Researcher: The target is a MORN repeat-containing protein from Marseilleviridae, and the binder is a 67-residue minibinder. Here are the two sequences.

Target sequence: MHRFLYRKELLSFSLLFPQELEVRKTSKSFLWTIENEPRLSDVTKEAESIEKTFSYIKGTKVRHGPFKVKKKTLTTRYNVSDDWYHISKVSGFYVRGKLEGTKTSKTFSGEKNRVMERATTETEYHCGLLDGIQETVNFRGKVLRKILYAKGRFIKNIHVS

Starting binder sequence: GVRFRFEFRSNGDDDDDLAFFFKALKRLGKYLKSMSDEDKQEFKEYLNNKFKNANKQDLIDIIFKML

Here is the predicted structure of the unmutated complex.
């Protein structure tokens, strides 16, 4: 009861008196390549990049508003024709430095022309704590995993595959 | 010996840049451990030339202590 009233009040305040926000973007990446024929390794190239976009209360380092994090990994193996890709996209929302509402994580894995694995995980937060359902589904909508949390604590696994 | 090309880029100021760089080198760890002493020295020279900034020398030294 108190949690729901407090949560509604915070959302209403944000809508009525919007914070001045500043969006900051950062990115980083690496690449390594084995340049001769390595007889001792299966992996000959790996690349990874991370792009982050966070909203801050203007003039501070306090996160407030939406955020996105995108990670890409590429792996090349000796004598394997297709590279392997892994992409992770995370998005969510902060209220005054704490996670609030649904955090969505989408993952994609496969070869360049074929996505072979795809999943979405949605996690509910209140005041920075896991509070509600964490659910993972595949691209066909099948529930792979479903967990209930309250006030940051594991309560139970609702779905057993 | 094994020859590497290693590239690192960072746009913007992010507190985890050093940790990200360290993670990248750890992914080479099996290759680093299997290298001859000559190849290890060559790679160390490559890193020192690539990262002439003094802020990176301690990280390079730590990596080679782990080998």
């Amino acid at each position: 009861m108190h949690r729901f009233l407090y949560r509604k009040e915070l959302l209403s305040f944000s809508l009525l008196f919007p914070q001045e926000l500043e969006v900051r973007k950062t990115s980083k990446s690496f690449l390594w390549t084995i340049e001769n024929e390595p007889r001792l390794s299966d992996v000959t190239k790996e690349a990874e990049s991370i792009e982050k976009t966070f909203s801050y209360i203007k003039g501070t380092k306090v996160r407030h508003g939406p955020f996105k994090v995108k990670k890409k990994t590429l792996t090349t193996r000796y004598n394997v024709s297709d590279d392997w890709y892994h992409i992770s996209k995370v998005s969510g929302f902060y209220v005054r430095g704490k996670l609030e509402g649904t955090k969505t994580s989408k993952t994609f894995s496969g070869e360049k022309n074929r996505v072979m694995e795809r999943a979405t995980t949605e996690t509910e937060y209140h005041c920075g704590l896991l509070d509600g359902i964490q659910e993972t589904v595949n691209f066909r909508g099948k529930v792979l995993r479903k967990i209930l949390y309250a006030k940051g604590r594991f309560i139970k696994n609702i779905h057993v595959s | 010996g094994v020859r590497f090309r290693f590239e690192f880029r960072s746009n913007g100021d992010d507190d985890d840049d050093l940790a990200f760089f360290f993670k990248a080198l750890k992914r080479l760890g099996k290759y680093l451990k299997s290298m001859s002493d000559e190849d290890k020295q060559e790679f160390k020279e490559y890193l020192n030339n690539k990262f002439k900034n003094a802020n990176k020398q301690d990280l390079i030294d730590i990596i080679f202590k782990m080998l």

Modeller: The structures are computed models, and whether each change helps or hurts binding is likewise a computed prediction that no experiment has checked.

Researcher: The starting design is the first incumbent. Asp13 sits in the binder's loop just before its first helix and only grazes the target's Thr26. Does Asp13Trp make the binder stick better to the target?

Modeller: No, it is predicted to make binding worse, so the incumbent stays. The model finds no binding pose it can trust, so there are no new contacts to read. A likely reason is that a small, charged loop residue has become a large, greasy one.

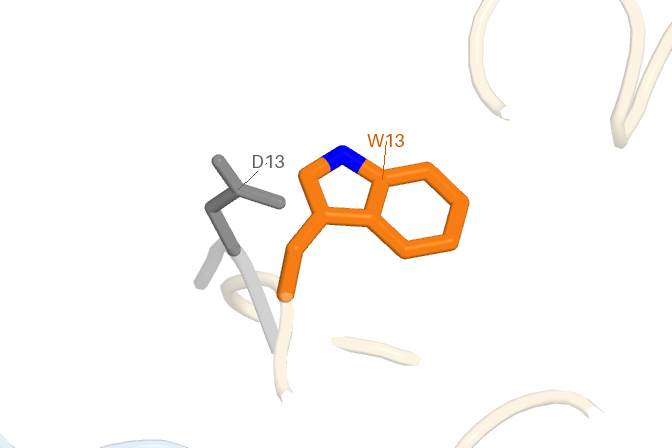
Close-up of Asp13Trp, with the old side chain in gray and the new one in orange; target residues would be blue, but none is close enough to be drawn. These views use one predicted model apiece and draw its polar contacts as dashes; the text follows the consensus of the predictions, so the two can differ.

Researcher: Next, a double swap, Glu7Trp with Arg27Tyr. Glu7, on the binder's first strand, packs against the target's Leu31 and pairs with it backbone to backbone. Arg27, on the helix, packs on Glu46 and forms salt bridges with Glu46 and Glu48. What does the pair do to the affinity?

Modeller: It is predicted to lower it by a wide margin, and the incumbent stays. No reliable pose emerges. Tyrosine has no positive charge to offer those two target glutamates, which probably hurts, but the pair cannot tell us how much each swap contributes.

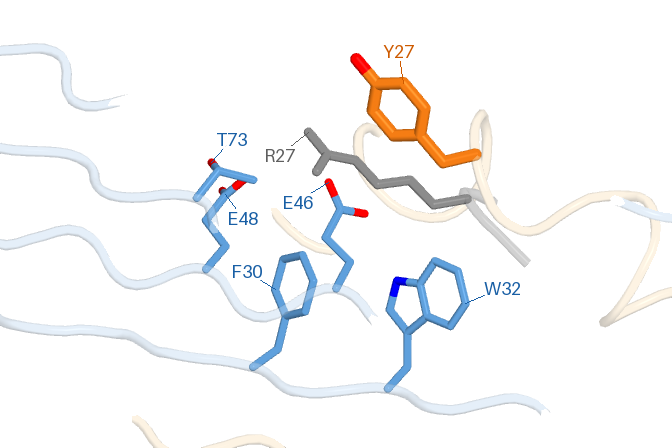
Close-up of Arg27Tyr, with the target's Phe30, Trp32, Glu46, Glu48 and Thr73.

Researcher: Now Arg3Lys, Phe4Gln and Tyr31Thr together. On the first strand, Arg3 pairs backbone to backbone with the target's Glu35, and Phe4 packs on Ile34. On the helix, Tyr31 packs on Trp32 and Ile34, and its side chain hydrogen-bonds to the backbone of Val43. Is this triple swap an upgrade over the incumbent?

Modeller: No, the predictions call it a steep downgrade, and the incumbent is kept. The modelled complex is too uncertain to give contacts. Two aromatic side chains leave a greasy area and smaller or more polar ones replace them, which probably costs contact; Arg3Lys at least keeps its charge. The three are not separated here.

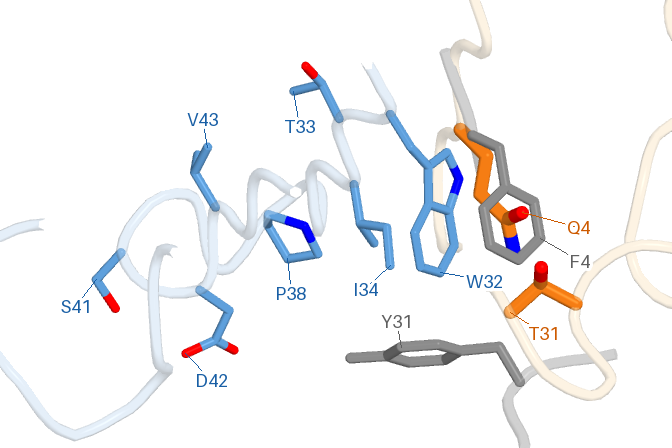
Close-up of Tyr31Thr and Phe4Gln, with the target's Trp32, Thr33, Ile34, Pro38, Ser41, Asp42 and Val43.

Researcher: Asn11 lies in the loop after the first strand, where its backbone pairs with the backbone of the target's Ser27. Is the Asn11Tyr candidate expected to keep, gain or lose binding?

Modeller: It is likely to keep it, with no meaningful change predicted, so the incumbent stays. The backbone pairing survives, and Tyr11 now packs on the target's Lys25. Nearby, the binder's Ser10 picks up contact with Lys28 and Asp14 with Lys52. The extra contact apparently buys nothing, and the model doesn't show why.

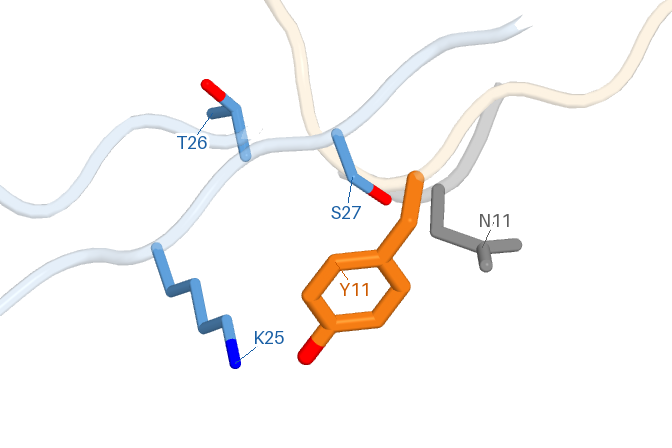
Close-up of Asn11Tyr, with the target's Lys25, Thr26 and Ser27.

Researcher: Then Arg9Glu, Asp16Glu and Arg27Lys as a set. Arg9, on the first strand, pairs backbone to backbone with the target's Ser29. On the helix, Asp16 forms salt bridges with Lys28 and Lys52, while Arg27 packs on Glu46 and bridges Glu46 and Glu48. Could this cost the binder some of its grip?

Modeller: Yes, the grip is predicted to loosen severely, and the incumbent holds its place. The model cannot place this candidate with confidence. Asp16Glu and Arg27Lys both preserve charge, whereas Arg9Glu reverses it, so position 9 is a natural suspect. That remains a guess, because the swaps arrive together.

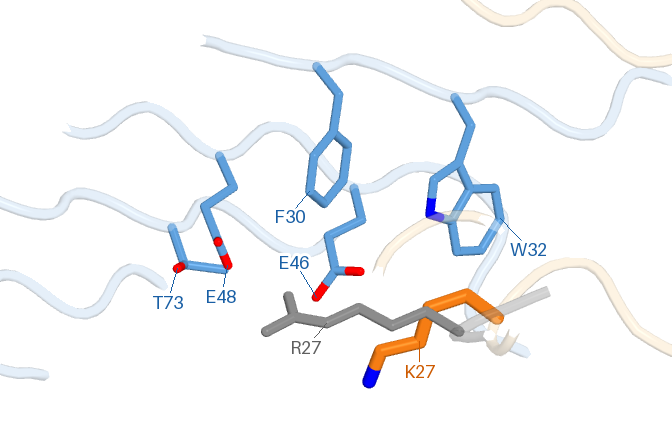
Close-up of Arg27Lys, with the target's Phe30, Trp32, Glu46, Glu48 and Thr73.

Researcher: Phe6 is on the first strand and makes only light contact with the target's Leu31 and Trp32. Would Phe6Ala compromise the binder's hold?

Modeller: Yes, it likely compromises it badly, by these predictions, and the incumbent remains. The confident pose is lost. This is a single swap, so the effect belongs to position 6. Alanine is far smaller than phenylalanine, and the lost greasy bulk probably matters more than the light contact suggested.

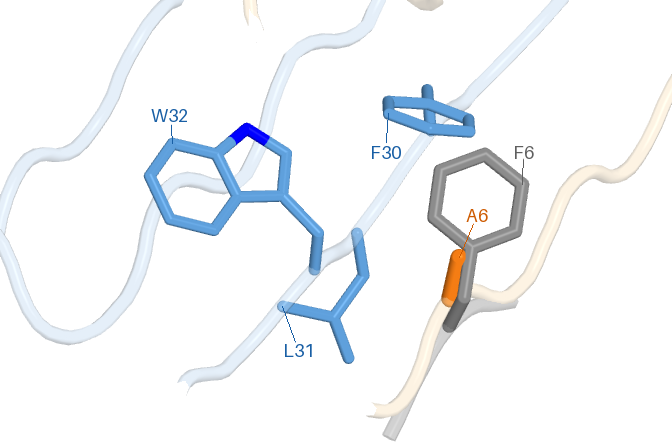
Close-up of Phe6Ala, with the target's Phe30, Leu31 and Trp32.

Researcher: Two places along the same strand, Phe8 brushes the target's Ser29 and Phe30. Does Phe8Met improve binding?

Modeller: No, binding is predicted to stay roughly where it was, so the incumbent stays. Met8 brushes the same two residues. Elsewhere, the binder's Tyr31 packs on Leu40 and hydrogen-bonds to the backbone of Ser41. Methionine is also large and greasy, which probably explains the tie.

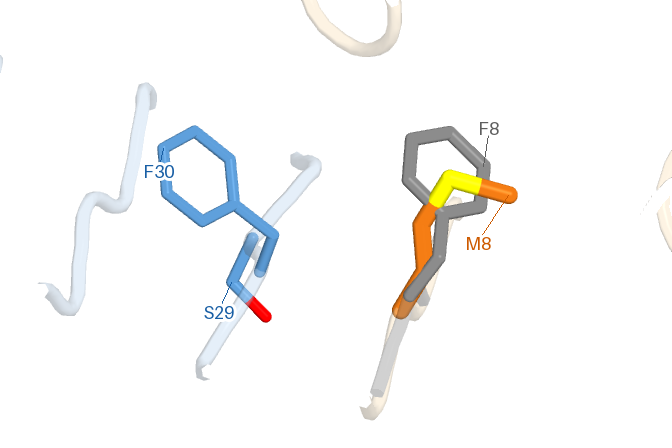
Close-up of Phe8Met, with the target's Ser29 and Phe30.

Researcher: On the helix, Leu28 packs on the target's Trp32. Tyr31 packs on Trp32 and Ile34, with its side chain hydrogen-bonded to the backbone of Val43. What do Leu28Lys and Tyr31Phe together do to the affinity?

Modeller: They are predicted to lower it sharply, leaving the incumbent in place. No dependable pose comes out. Leu28Lys puts a charge where a greasy side chain met a tryptophan, a likely problem. Tyr31Phe keeps the ring but loses the hydroxyl, and its share of the damage is unknown.

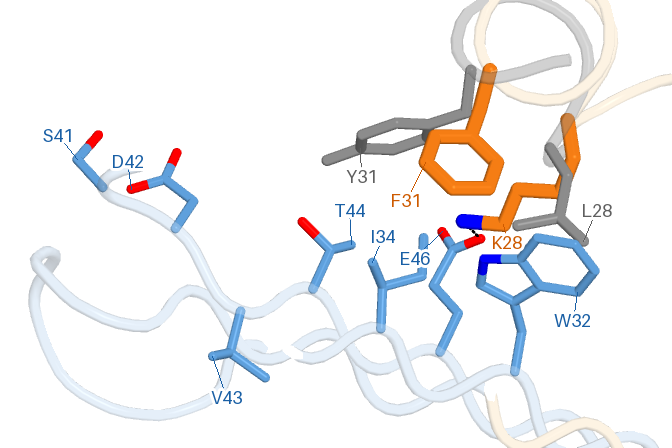
Close-up of Tyr31Phe and Leu28Lys, with the target's Trp32, Ile34, Ser41, Asp42, Val43, Thr44 and Glu46.

Researcher: Back to Glu7 on the first strand, which packs on the target's Leu31 and pairs with its backbone. Is Glu7Asp an upgrade over the incumbent?

Modeller: No, it is predicted to be a sideways move, and the incumbent stays. Asp7 keeps the backbone pairing but no longer packs on Leu31, as might be expected of a shorter side chain. Small gains appear elsewhere: the binder's Val2 on Glu37, Asp14 on Lys52 and Tyr31 on Leu40. They may offset the loss.

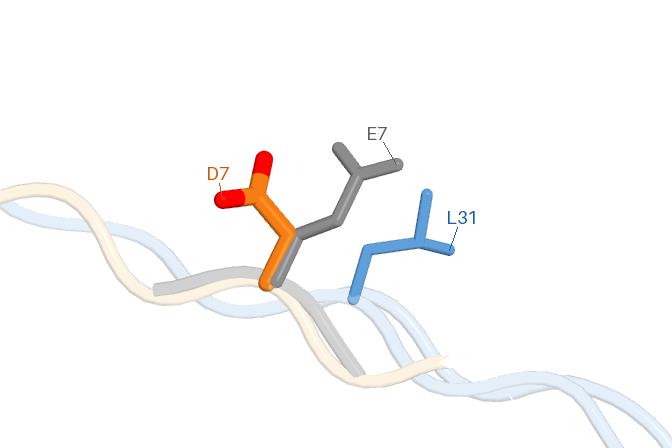
Close-up of Glu7Asp, with the target's Leu31.

Researcher: Consider Phe8Ile with Asp17Gln. Phe8 lightly touches the target's Ser29 and Phe30 from the strand, and Asp17 forms a salt bridge with Lys28 from the helix. Is this candidate expected to keep, gain or lose binding?

Modeller: It is likely to lose a great deal of it, according to the predictions, so the incumbent is unchanged. The model offers no trustworthy pose. Glutamine is neutral and cannot replace the salt bridge to Lys28, and isoleucine is smaller than phenylalanine. Either could contribute, and nothing here separates them.

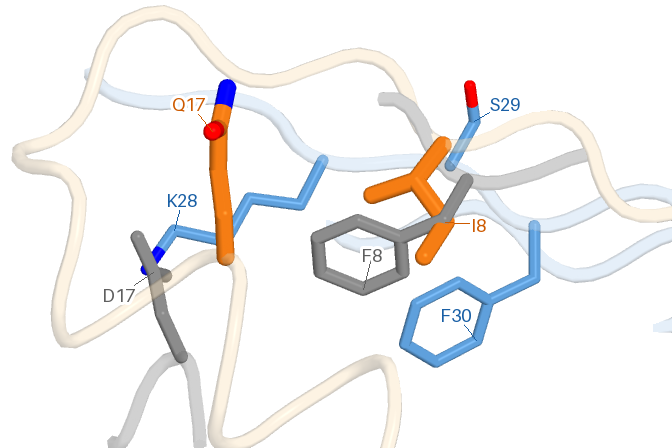
Close-up of Phe8Ile and Asp17Gln, with the target's Lys28, Ser29 and Phe30.

Researcher: Near the start of the first strand, Val2 barely meets the target's Ile34 and Asn36. Could Val2Gln cost the binder some of its grip?

Modeller: No, the grip is predicted to stay as before, and so does the incumbent. Gln2 packs on Asn36, a reasonable match of polar partners. Further away, the binder's Arg27 gains contact with Trp32, but Tyr31 loses its own, and Lys30 comes near the like-charged Arg39. The gains and losses seem to balance.

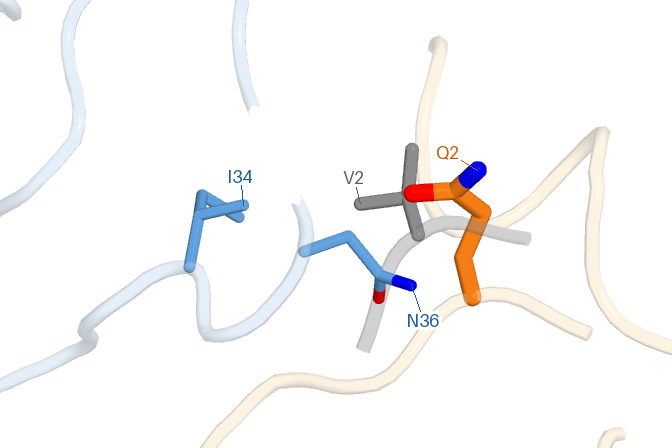
Close-up of Val2Gln, with the target's Ile34 and Asn36.

Researcher: Here is another triple: Arg5Asn, Asn11Asp and Asp14Glu. Arg5, on the strand, pairs with the backbone of the target's Thr33 and forms a salt bridge with Glu35. Asn11, in the loop, pairs with the backbone of Ser27. Asp14, at the start of the helix, packs on and hydrogen-bonds to Thr26, and bridges Lys28 and Lys52. Would these swaps compromise the hold?

Modeller: Unlikely; the hold is predicted to tighten, and this candidate becomes the incumbent with all three swaps. Asn5 keeps the backbone pairing but gives up the salt bridge. Asp11 keeps its pairing, packs on Thr26 and Ser27, and adds side-chain hydrogen bonds to Ser27. Glu14 keeps Thr26 and Lys28 but loses Lys52. The new contacts at Asp11 are the likeliest source of the gain, though the trio doesn't prove it.

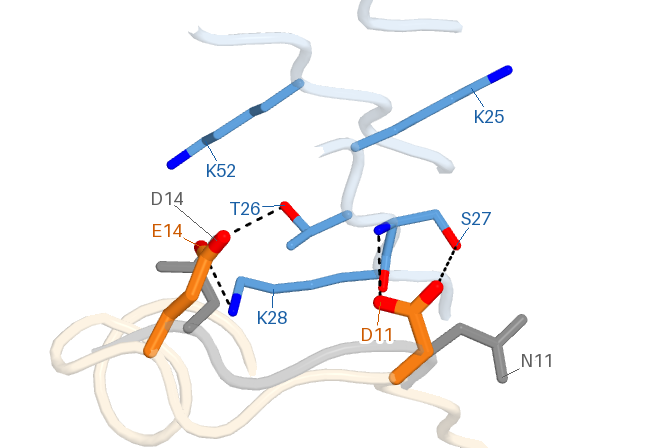
Close-up of Asp14Glu and Asn11Asp, with the target's Lys25, Thr26, Ser27, Lys28 and Lys52.

Researcher: In this new incumbent, Phe4 on the first strand packs on the target's Ile34. Does Phe4Ile make the binder stick better?

Modeller: No, binding is predicted to stay about level, so the incumbent stays. Ile4 packs on Ile34 just as Phe4 did. One greasy side chain has replaced another, which probably explains why little changes.

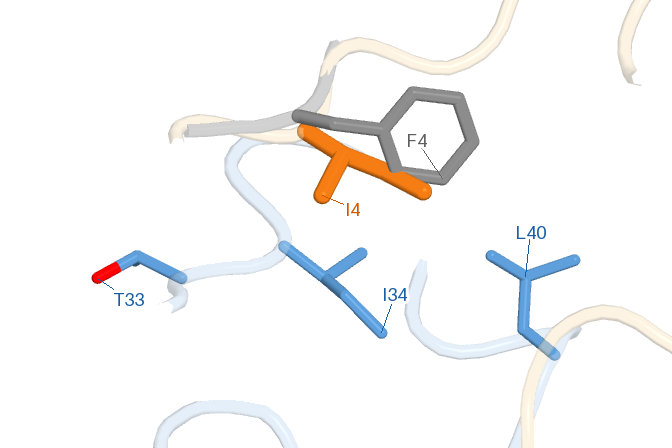
Close-up of Phe4Ile, with the target's Thr33, Ile34 and Leu40.

Researcher: Both of the next swaps are on the helix: Asp16Gln and Leu32Trp. Asp16 has salt bridges to the target's Lys28 and Lys52, and Leu32 lightly touches Ile34, Leu40 and Ser41. What happens to the affinity?

Modeller: It is predicted to drop heavily, and the incumbent stays. The candidate has no pose worth reading. Gln16 lacks the charge that paired with the two lysines, and Trp32 is much bulkier than the leucine it replaces. Either is a plausible cause, and the pair leaves the question open.

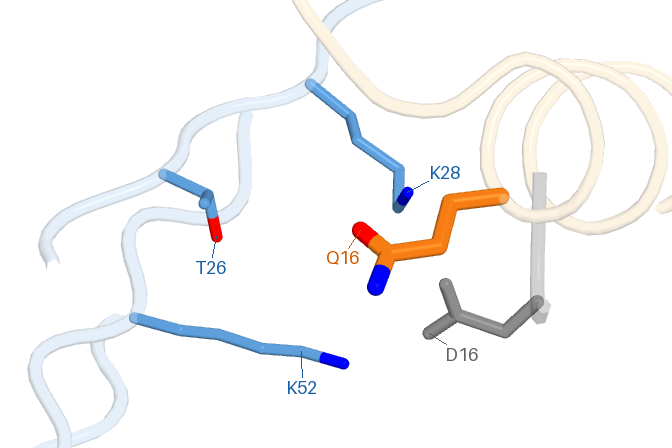
Close-up of Asp16Gln, with the variant laid onto the earlier design's pose and the target's Thr26, Lys28 and Lys52 drawn.

Researcher: Now Phe4Leu, Phe6Asp and Glu14Gly. In the incumbent, Phe4 packs on the target's Ile34 and Phe6 on Trp32, both from the strand. Glu14, on the helix, packs on and hydrogen-bonds to Thr26 and bridges Lys28. Is the set an upgrade?

Modeller: No, it is predicted to be a severe downgrade, so nothing is carried forward. Confidence in the pose collapses. Phe6Asp is the prime suspect, since it puts a charge in place of a greasy ring, and Phe6Ala alone was already damaging. Glycine also removes Glu14's side chain entirely. Phe4Leu looks milder on paper, but it isn't tested alone.

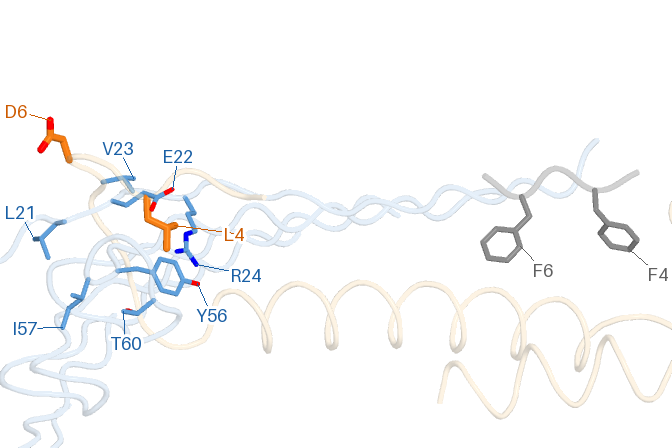
Close-up of Phe4Leu and Phe6Asp, with the variant laid onto the earlier design's pose and the target's Leu21, Glu22, Val23, Arg24, Tyr56, Ile57 and Thr60 drawn.

Researcher: Met35 lies in the loop after the first helix and packs on the target's Leu40. Is Met35Phe expected to keep, gain or lose binding?

Modeller: It is likely to gain binding, the predictions say, and it becomes the incumbent. Phe35 packs on Ile34 and Asn36 instead of Leu40, while the binder's Arg3 gains a salt bridge with Glu35. An aromatic ring against Ile34 is a sensible greasy match, and as a single swap the gain can be credited to it.

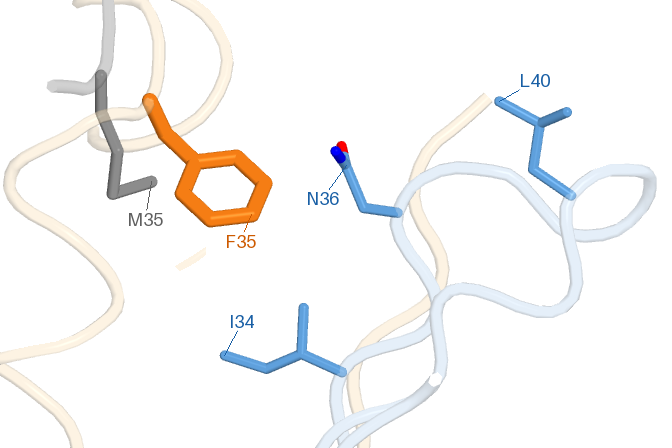
Close-up of Met35Phe, with the target's Ile34, Asn36 and Leu40.

Researcher: On the incumbent's helix, Asp16 bridges the target's Lys28 and Lys52, while Tyr31 packs on Trp32 and Thr44 and hydrogen-bonds to Glu46. Could Asp16Glu with Tyr31Glu cost the binder some of its grip?

Modeller: No, the grip is predicted to tighten, and both swaps carry forward in a new incumbent. Glu16 now only skims Lys28, and Asp17 loses its salt bridge there. Glu31 keeps packing on Trp32 and Thr44 without the hydrogen bond, and Arg27 packs on Glu46. These contacts don't clearly explain the gain, nor show which swap earns it.

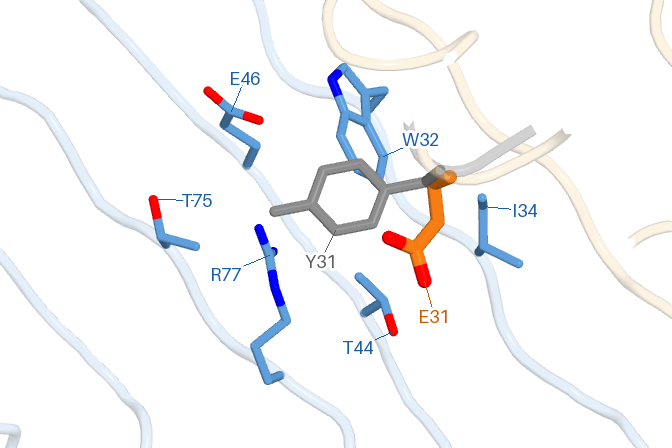
Close-up of Tyr31Glu, with the target's Trp32, Ile34, Thr44, Glu46, Thr75 and Arg77.

Researcher: So which design is the overall best?

Modeller: That last incumbent, carrying Arg5Asn, Asn11Asp, Asp14Glu, Asp16Glu, Tyr31Glu and Met35Phe. It is predicted to bind far better than the starting design.

Final binder sequence: GVRFNFEFRSDGDEDEDLAFFFKALKRLGKELKSFSDEDKQEFKEYLNNKFKNANKQDLIDIIFKML

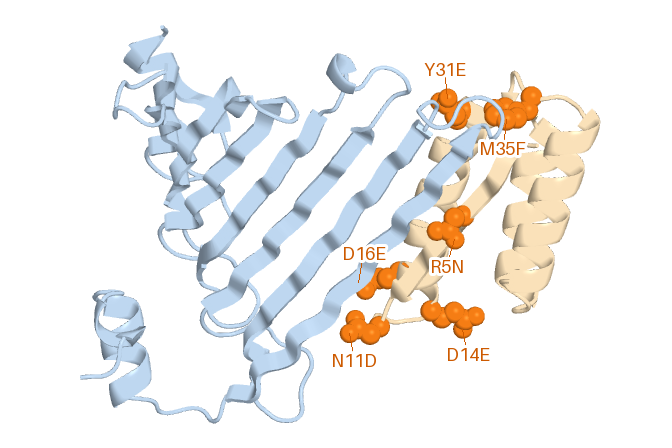
The whole final complex, with the target in pale blue, the binder in pale orange, and the side chains that differ from the start shown as orange spheres.

Researcher: What does this target want from a binder?

Modeller: The predictions favor a first strand that pairs backbone to backbone with the target's strand from Ser29 to Glu35, through binder positions 3, 5, 7 and 9, with position 11 extending the pairing to Ser27. Between them, positions 4 and 6 should be greasy, facing Ile34 and Trp32. Position 4 accepts isoleucine as well as phenylalanine. Position 6 should keep its phenylalanine, since alanine alone is predicted to be very costly. Position 8 tolerates methionine.

On the helix, Lys23 and Arg27 suit the target's Glu46 and Glu48, so positive charge is the safer choice there. Leu28 suits Trp32 and Ile34. Phe35, in the loop beyond, is the best-supported improvement. Around Thr26 and Lys28, acidic side chains at positions 11 and 14 look favorable, though their gain came as part of a trio. Positions 16 and 17 are less clear: neutral replacements appear only in losing pairs, yet the best design has weaker contacts with Lys28 at both.

Avoid shrinking Phe6 or placing tryptophan at position 13. Be wary of charge at position 28 and of charge reversal at position 9, which were tested only in combination. Position 31 resists a simple rule: threonine and phenylalanine appear in losing sets, glutamate in a winning one. And more contact isn't always better, as Asn11Tyr shows.